# Mutations at the interface between a minibinder and an Rrf2 family regulator

The target was an Rrf2 family transcriptional regulator from Epsilonproteobacteria. The site addressed by the binder was mostly helical, with a few loop residues, and offered a mixture of charged, polar and aromatic side chains.

Target sequence: MPLISTKGVYGLTAMYELSKYEDESPMQIKEISSNANIPQNYLEQLLGKLRRAELVKSIRGAKGGYVLAKKPEDISVKDILVALEGDLKIIDSKADNPILNIFFDDAKKSTKELFDISLAKLDEYQDRYNEFLHYSI

Starting sequence of the 73-residue minibinder: SPTPEEEAAYERAEEAAPATIAELKARGATEEEYENAMDAIQDEFEDEVGELSEEMLQRMSKRLMTLFEEAAQ

Folding the sequences together gives this model.
């Protein structure tokens, strides 16, 4: 089982689309589904999990949809992945050697810190992608 | 087309839903509890096969939502 499944990838993609949405109106599920390329019924379940984790809010009514529950800088990739994947089980065993367990604890901590990047910080990858396209003639 | 493994996992999830719904109904479960139970069935379906096609994810989600919506009435 991968550390990040389709569930995690799709959920992160949906959150990223919400973070880039510039309209003041909530983003409708059909628009999220189209922009993120996620099947709409599956996306509805993912957004339900994200809502229960207080990462998004659903707005009812004809002009309803979804909004981020917090500012993008206050939402980490780790928050999103934990909401969808549960605890990230990077190392599931302990050694019978206390020195190696210190190493494994450090490895677990470092790996989880990689996902502490905020949703707002992910937008910086757009700049890197734009530079890549500019030089890929 | 779905693989035999994908179809078997789908059938197990679909068969699990009525018993789960009956249990929720008997104890007067909340809307959130229905949502969590539906999610758990979907999660188990995904775990059994691993990487699933977009079509199977949509198909399972749609079927479970139908069953759980009918139960909520």
């Amino acid at each position: 089982m991968p550390l990040i499944s389709t569930k995690g990838v799709y959920g992160l993609t949906a959150m990223y689309e919400l973070s880039k949405y510039e309209d003041e109106s909530p983003m409708q599920i059909k628009e999220i589904s189209s922009n993120a390329n996620i099947p709409q019924n599956y996306l509805e379940q993912l957004l339900g999990k994200l809502r229960r984790a207080e990462l998004v809010k659903s707005i009812r009514g004809a002009k309803g949809g979804y909004v981020l529950a917090k500012k993008p800088e206050d939402i980490s990739v780790k928050d999103i992945l934990v909401a969808l994947e549960g605890d990230l089980k990077i190392i599931d065993s302990k050694a019978d050697n206390p020195i190696l367990n210190i190493f494994f604890d450090d490895a677990k901590k470092s790996t989880k810190e990689l996902f502490d990047i905020s949703l707002a910080k992910l937008d910086e990858y757009q700049d890197r992608y734009n530079e890549f396209l500019h030089y890929s003639i | 087309s779905p693989t035999p493994e994908e179809e078997a996992a789908y059938e197990r999830a679909e068969e699990a839903a009525p018993a789960t719904i009956a249990e929720l109904k008997a104890r007067g479960a909340t809307e959130e509890e229905y949502e969590n139970a539906m999610d758990a069935i979907q999660d188990e379906f995904e775990d059994e096969v691993g990487e699933l096609s977009e079509e199977m994810l949509q198909r399972m989600s749609k079927r479970l939502m139908t069953l759980f919506e009918e139960a909520a009435q």

All structures and effects on binding were computed predictions, not measurements.

The starting binder met the target with its second and third helices. Acidic residues on helix 2 formed salt bridges with target Lys7, Lys49, Arg51 and Arg52, while helix 3 lay against target Tyr10, Pro39, Asn41, Tyr42, Glu44 and Gln45. Each round introduced one mutation into the parent sequence, the best design up to that point, and was judged against it.

## Helix 3 from target Tyr10 to Glu44

Round 1 changed binder glutamate 54 to aspartate, and predicted binding was far stronger. Glu54 had hydrogen bonded to target Tyr10 and rested against Pro39. Asp54 kept both contacts and also packed against Tyr10, while binder Glu46 gained a salt bridge to target Lys7. The shorter side chain may have allowed a closer fit without giving up the carboxylate. This variant became the parent sequence.

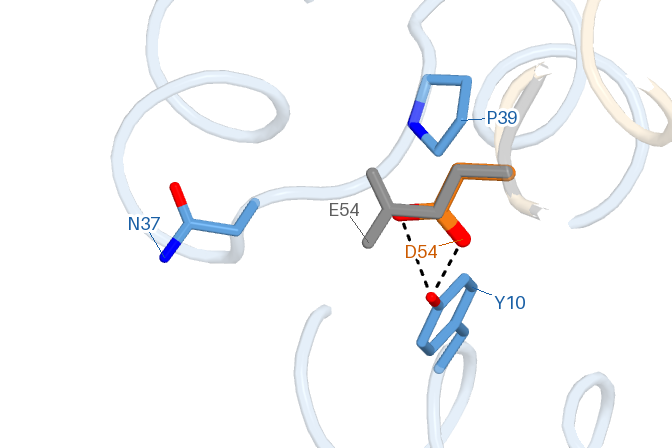
Binder glutamate 54 to aspartate, with the old side chain in gray, the new one in orange, and target Tyr10, Asn37 and Pro39 in blue. The close-ups each come from a single predicted structure, whose polar contacts are dashed; the text counts only contacts that most of the models share.

In round 2, mutating binder aspartate 54 to histidine gave a poorer predicted binder. His54 retained the hydrogen bond to target Tyr10 and the packing on Tyr10 and Pro39, and it also reached Asn37. No lost contact explained the decline, although the ring's bulk or the missing negative charge may have mattered. Asp54 was kept.

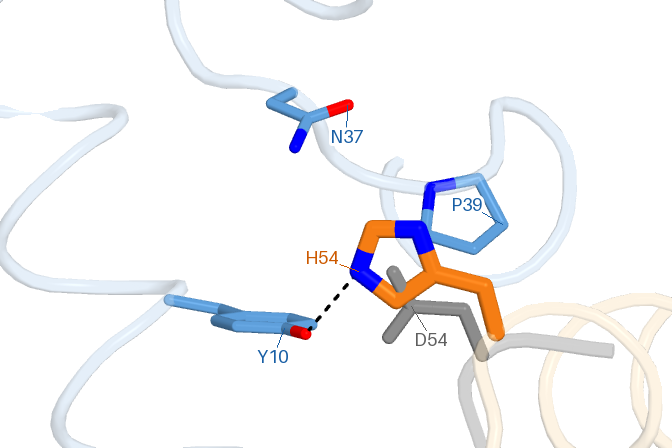
Binder aspartate 54 to histidine, beside target Tyr10, Asn37 and Pro39.

Round 3 converted binder glutamate 69 to arginine and strengthened predicted binding. Glu69, near the end of helix 3, had made no stable contact with the target, whereas Arg69 formed a salt bridge with target Glu44. Reversing the charge probably turned an unhelpful neighbor of that acid into a partner. Binder Met38 also came to rest on target Gln45, and binder Gln58 gained a hydrogen bond to the backbone of target Gln40. Arg69 joined Asp54 in the parent sequence.

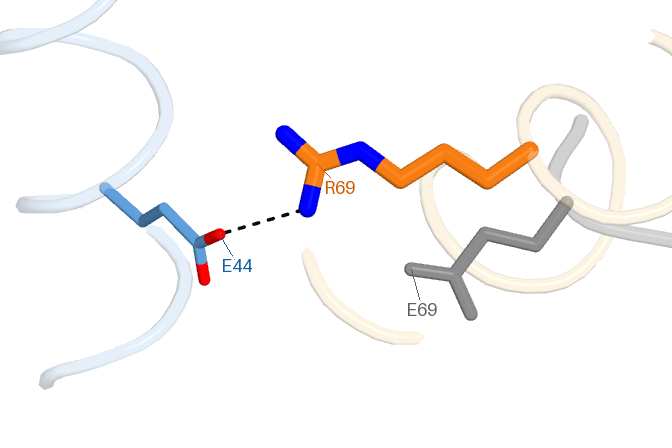
Binder glutamate 69 to arginine, with target Glu44.

In round 4, binder methionine 65 to asparagine produced a far poorer predicted binder. Met65, one turn before Arg69, had lain across target Asn41, Glu44 and Gln45, but Asn65 only grazed the first two. The Met38 and Gln58 contacts gained in round 3 disappeared, as did one between binder Asp47 and target Met1, although binder Glu35 paired with target Arg51. A short polar amide apparently could not replace the long, flexible hydrophobic chain, and Met65 stayed.

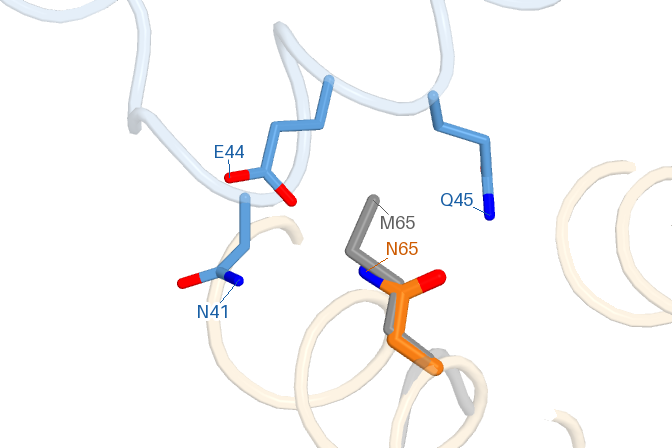
Binder methionine 65 to asparagine, with target Asn41, Glu44 and Gln45.

## The surface around target Asn41, Tyr42 and Gln45

Round 5 mutated binder glutamine 42 to phenylalanine, on helix 2, and predicted binding was weaker. Both side chains packed against target Tyr42 and Gln45, so the ring found no new partner, and binder Met38 lost its contact with Gln45. The amide may have suited this partly polar surface better than a rigid hydrophobic ring. The mutation was discarded.

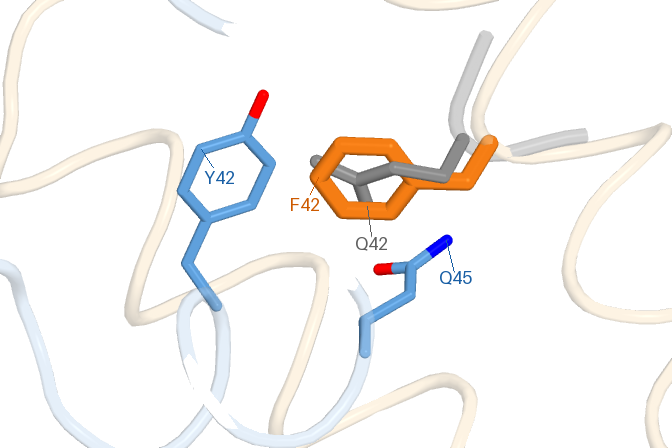
Binder glutamine 42 to phenylalanine, next to target Tyr42 and Gln45.

With binder glutamine 58 to valine, in round 6, predicted binding became much weaker. From helix 3, Gln58 had packed on target Pro39 and Asn41 and hydrogen bonded to the Asn41 side chain and to the backbone of Gln40 and Asn41. Valine preserved the packing but had no polar group to make those bonds, the likely source of the loss. Binder Met38, Gln42 and Asp54 also gave up some packing. The parent sequence was unchanged.

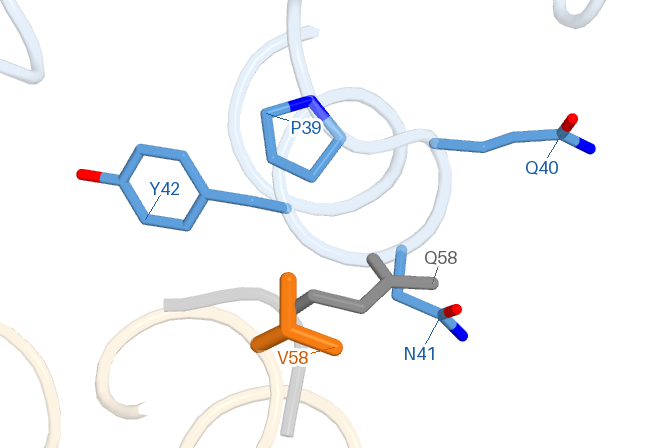
Binder glutamine 58 to valine, with target Pro39, Gln40, Asn41 and Tyr42.

Round 7 changed binder leucine 57 to valine, also on helix 3, and yielded a poorer predicted binder. Like leucine, valine touched target Tyr42, but the bond from binder Gln58 to the target Gln40 backbone was lost. The shorter, beta-branched residue may have fitted the aromatic ring less well, and it is generally less favorable in a helix. Leu57 was retained.

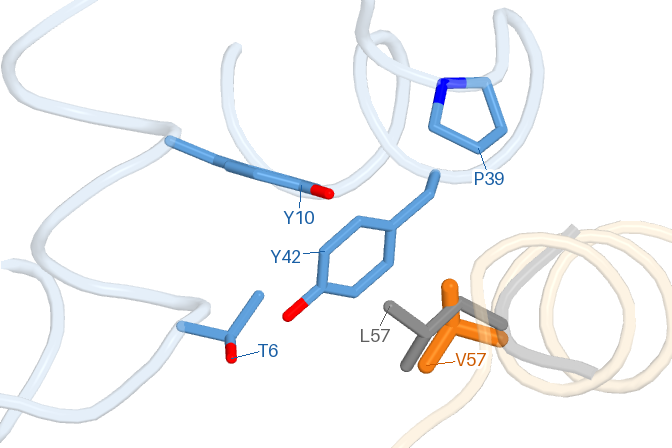
Binder leucine 57 to valine, among target Thr6, Tyr10, Pro39 and Tyr42.

In round 8, binder methionine 65 to serine weakened predicted binding. Serine made no lasting contact where methionine had covered target Asn41, Glu44 and Gln45. The salt bridge from binder Arg69 to Glu44 also disappeared, along with the Met38 and Gln58 contacts from round 3, while binder Glu35 again paired with target Arg51. Lost packing was the probable cause, though the contacts did not explain why serine cost less than asparagine. Met65 remained.

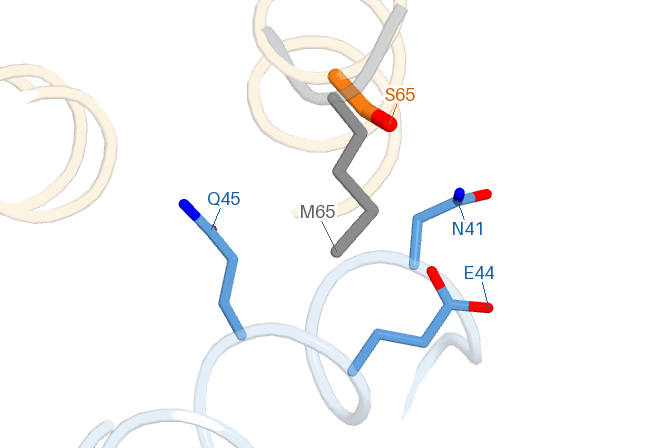
Binder methionine 65 to serine, with target Asn41, Glu44 and Gln45.

Round 9 tested binder leucine 57 to tryptophan, and the variant was a far poorer predicted binder. It could not be placed reliably on the target, so its contacts were unknown. The indole may simply have been too large for the space that leucine occupied against target Tyr42. The mutation was not carried forward.

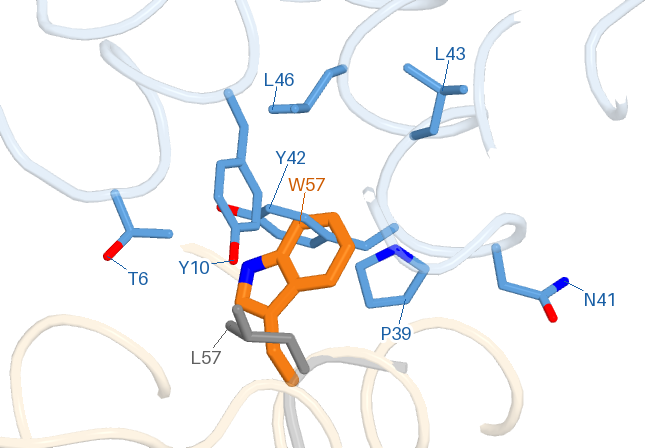
Binder leucine 57 to tryptophan, superimposed on the parent's pose, with target residues including Thr6, Tyr10, Pro39 and Tyr42.

Mutating binder glutamine 58 to leucine in round 10 left predicted binding much weaker, and no dependable bound arrangement emerged. Leucine is close to glutamine in size, which suggested that the problem lay in its inability to hydrogen bond to target Gln40 and Asn41. The variant was set aside.

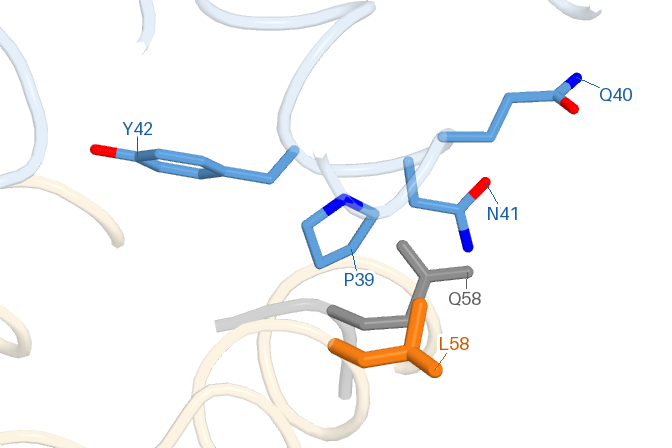
Binder glutamine 58 to leucine, with target Pro39, Gln40, Asn41 and Tyr42.

Round 11, binder glutamine 58 to threonine, gave a much poorer predicted binder. Thr58 only brushed target Pro39 and Asn41 and made none of glutamine's hydrogen bonds, and binder Ser61 lost its packing on target Tyr42. Polarity alone seemed insufficient, perhaps because the hydroxyl lacked the necessary reach or orientation. The parent sequence stood.

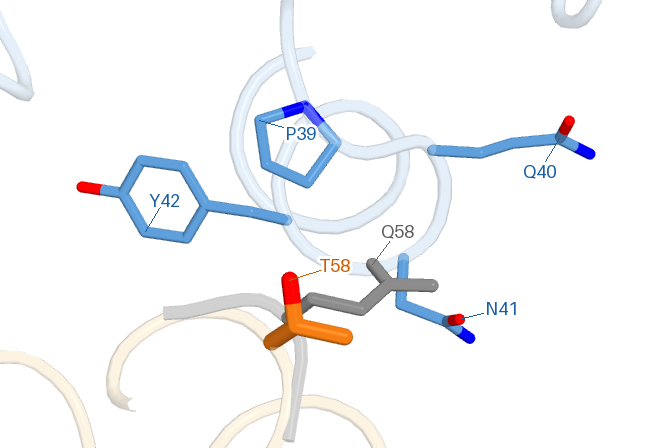
Binder glutamine 58 to threonine, with target Pro39, Gln40, Asn41 and Tyr42.

## Contacts near target Met1 and Tyr10

Round 12 changed binder aspartate 47 to proline, and predicted binding was far weaker. Asp47, on helix 2, had rested against target Met1. Proline scarcely reached that residue, and binder Gln42 lost contact with target Tyr42. Because proline cannot donate a backbone hydrogen bond, disturbance of the helix was a likelier cause than these modest contact changes. Asp47 was kept.

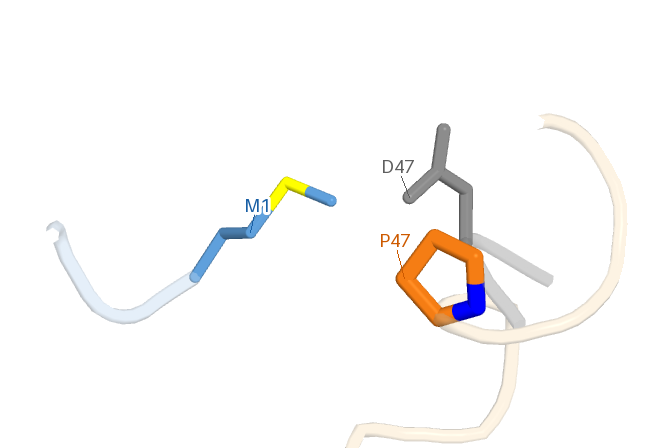
Binder aspartate 47 to proline, near target Met1.

In round 13, binder aspartate 54 to leucine made a far poorer predicted binder. Leu54 still packed on target Tyr10 and Pro39 but could not hydrogen bond to the tyrosine, and binder Gln58 lost its bond to the target Gln40 backbone. Hydrophobic packing apparently did not compensate for the carboxylate, and the mutation was dropped.

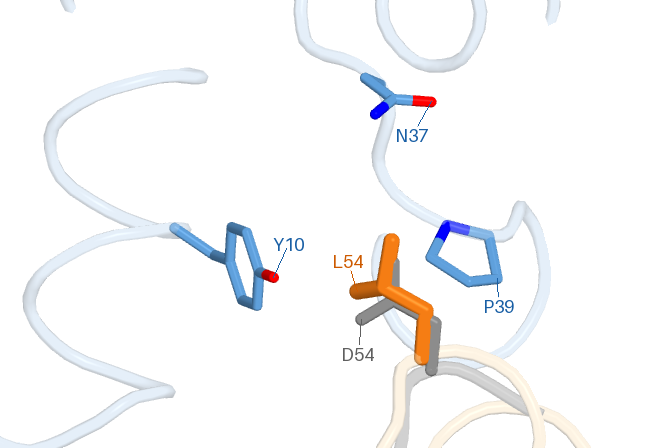
Binder aspartate 54 to leucine, beside target Tyr10, Asn37 and Pro39.

## Helix 3 around target Pro39 and Asn41

Round 14 converted binder lysine 62 to isoleucine, which weakened predicted binding. Either residue packed against target Asn41, but with isoleucine, binder Gln58 lost its bond to the target Gln40 backbone and binder Ser61 lost contact with target Tyr42. A branched hydrophobic side chain may have shifted its neighbors on the helix. Lys62 stayed in place.

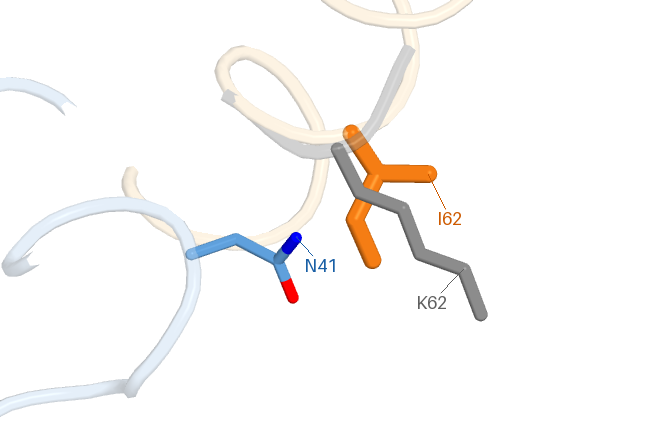
Binder lysine 62 to isoleucine, with target Asn41.

For binder leucine 57 to glutamate, in round 15, predicted binding was much weaker. The position of the binder was too uncertain for contacts to be assigned. Leucine had presented a nonpolar surface to target Tyr42, and burying a charge there was probably costly. Leu57 was again retained.

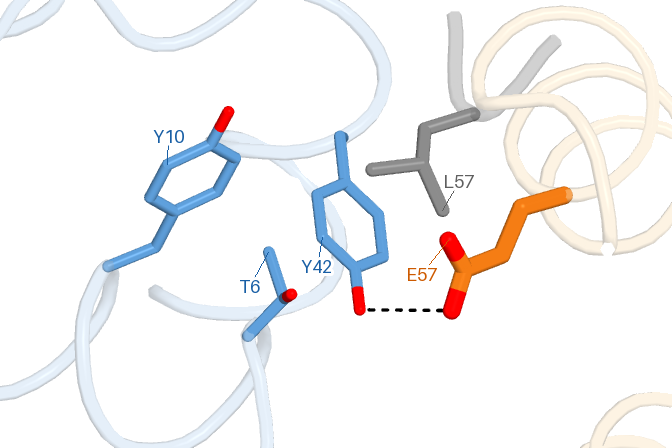
Binder leucine 57 to glutamate, among target Thr6, Tyr10 and Tyr42.

Round 16 mutated binder glutamine 58 to aspartate and produced a better predicted binder. Asp58 kept the packing on target Pro39 and Asn41 and the hydrogen bond to the Asn41 side chain, while its backbone partners shifted from Gln40 and Asn41 to Asn41 and Tyr42. These residues lay at the start of a target helix, where exposed backbone NH groups generally favor a short carboxylate, so Asp58 may have acted as a helix cap. Although binder Gln42 lost contact with target Tyr42, Asp58 entered the parent sequence alongside Asp54 and Arg69.

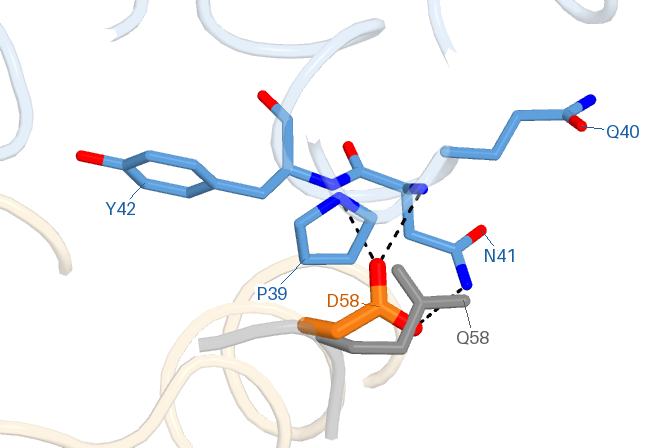
Binder glutamine 58 to aspartate, with target Pro39, Gln40, Asn41 and Tyr42.

In round 17, binder lysine 62 to glutamine left predicted binding about the same. Glutamine lay against target Asn41 as lysine had, suggesting that this contact did not need a positive charge. The parent sequence kept Lys62.

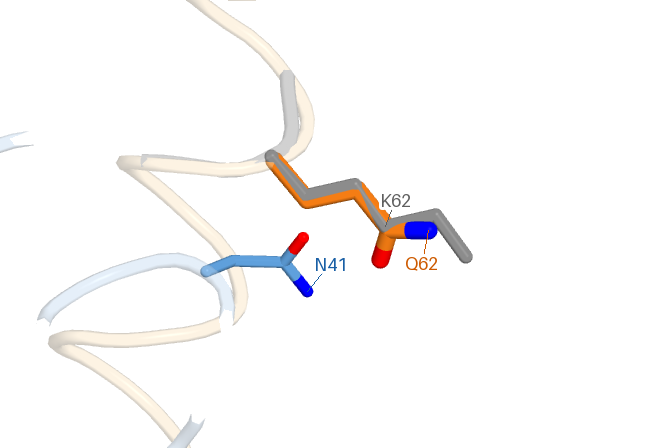
Binder lysine 62 to glutamine, with target Asn41.

Round 18 changed binder lysine 62 to histidine, with no appreciable effect on predicted binding. The contact with target Asn41 persisted and no others changed. The position thus appeared to accept polar side chains of differing shape, although histidine offered no gain and was not adopted.

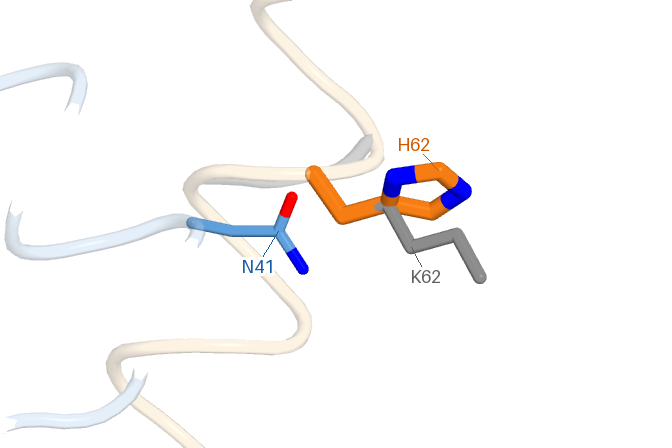
Binder lysine 62 to histidine, with target Asn41.

In round 19, binder aspartate 54 to isoleucine gave a poorer predicted binder. Ile54 still touched target Pro39 but lost both the hydrogen bond and the packing with Tyr10, consistent with a preference for a short carboxylate here. The contacts did not explain why the penalty was smaller than for leucine, which had been tested in a different parent sequence. Asp54 was retained.

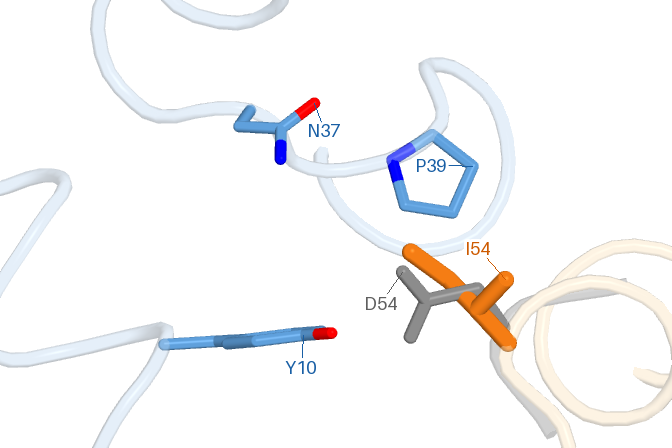
Binder aspartate 54 to isoleucine, beside target Tyr10, Asn37 and Pro39.

## The interface as a whole

The best design was that of round 16, which combined glutamate 54 to aspartate, glutamine 58 to aspartate and glutamate 69 to arginine. It was a far better predicted binder than the starting design, and its interface was modelled with confidence.

Final sequence: SPTPEEEAAYERAEEAAPATIAELKARGATEEEYENAMDAIQDEFEDEVGELSDEMLDRMSKRLMTLFREAAQ

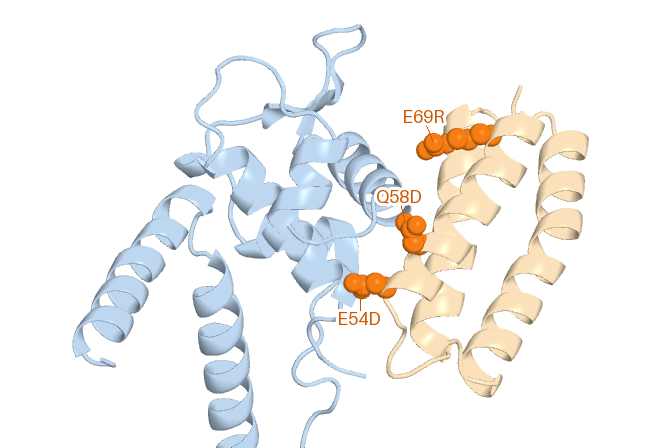
The final complex, with the target in pale blue, the binder in pale orange and the side chains that differ from the start as orange spheres.

On binder helix 3, the predictions favored short carboxylates at positions 54 and 58, the first bonded to target Tyr10 and the second to target Asn41 and the backbone at the start of its helix. They also favored leucine at 57 against target Tyr42, methionine at 65 across target Asn41 and Glu44, and arginine at 69 opposite Glu44. Position 62 accepted lysine, glutamine or histidine.

On helix 2, binder Glu35, Asp39, Asp43 and Glu46 formed an acidic face that matched target Lys7, Lys49 and Arg52, and binder Asp39 and Ser61 hydrogen bonded to target Gln45 from the two helices. These residues were not mutated, so their value was inferred from contacts alone.

The predictions disfavored hydrophobic residues at binder positions 54 and 58, and even polar alternatives such as histidine at 54 or threonine at 58. Other changes to avoid were a smaller, much bulkier or charged residue at 57, a short polar residue at 65, isoleucine at 62, phenylalanine at 42 and proline within helix 2 at 47.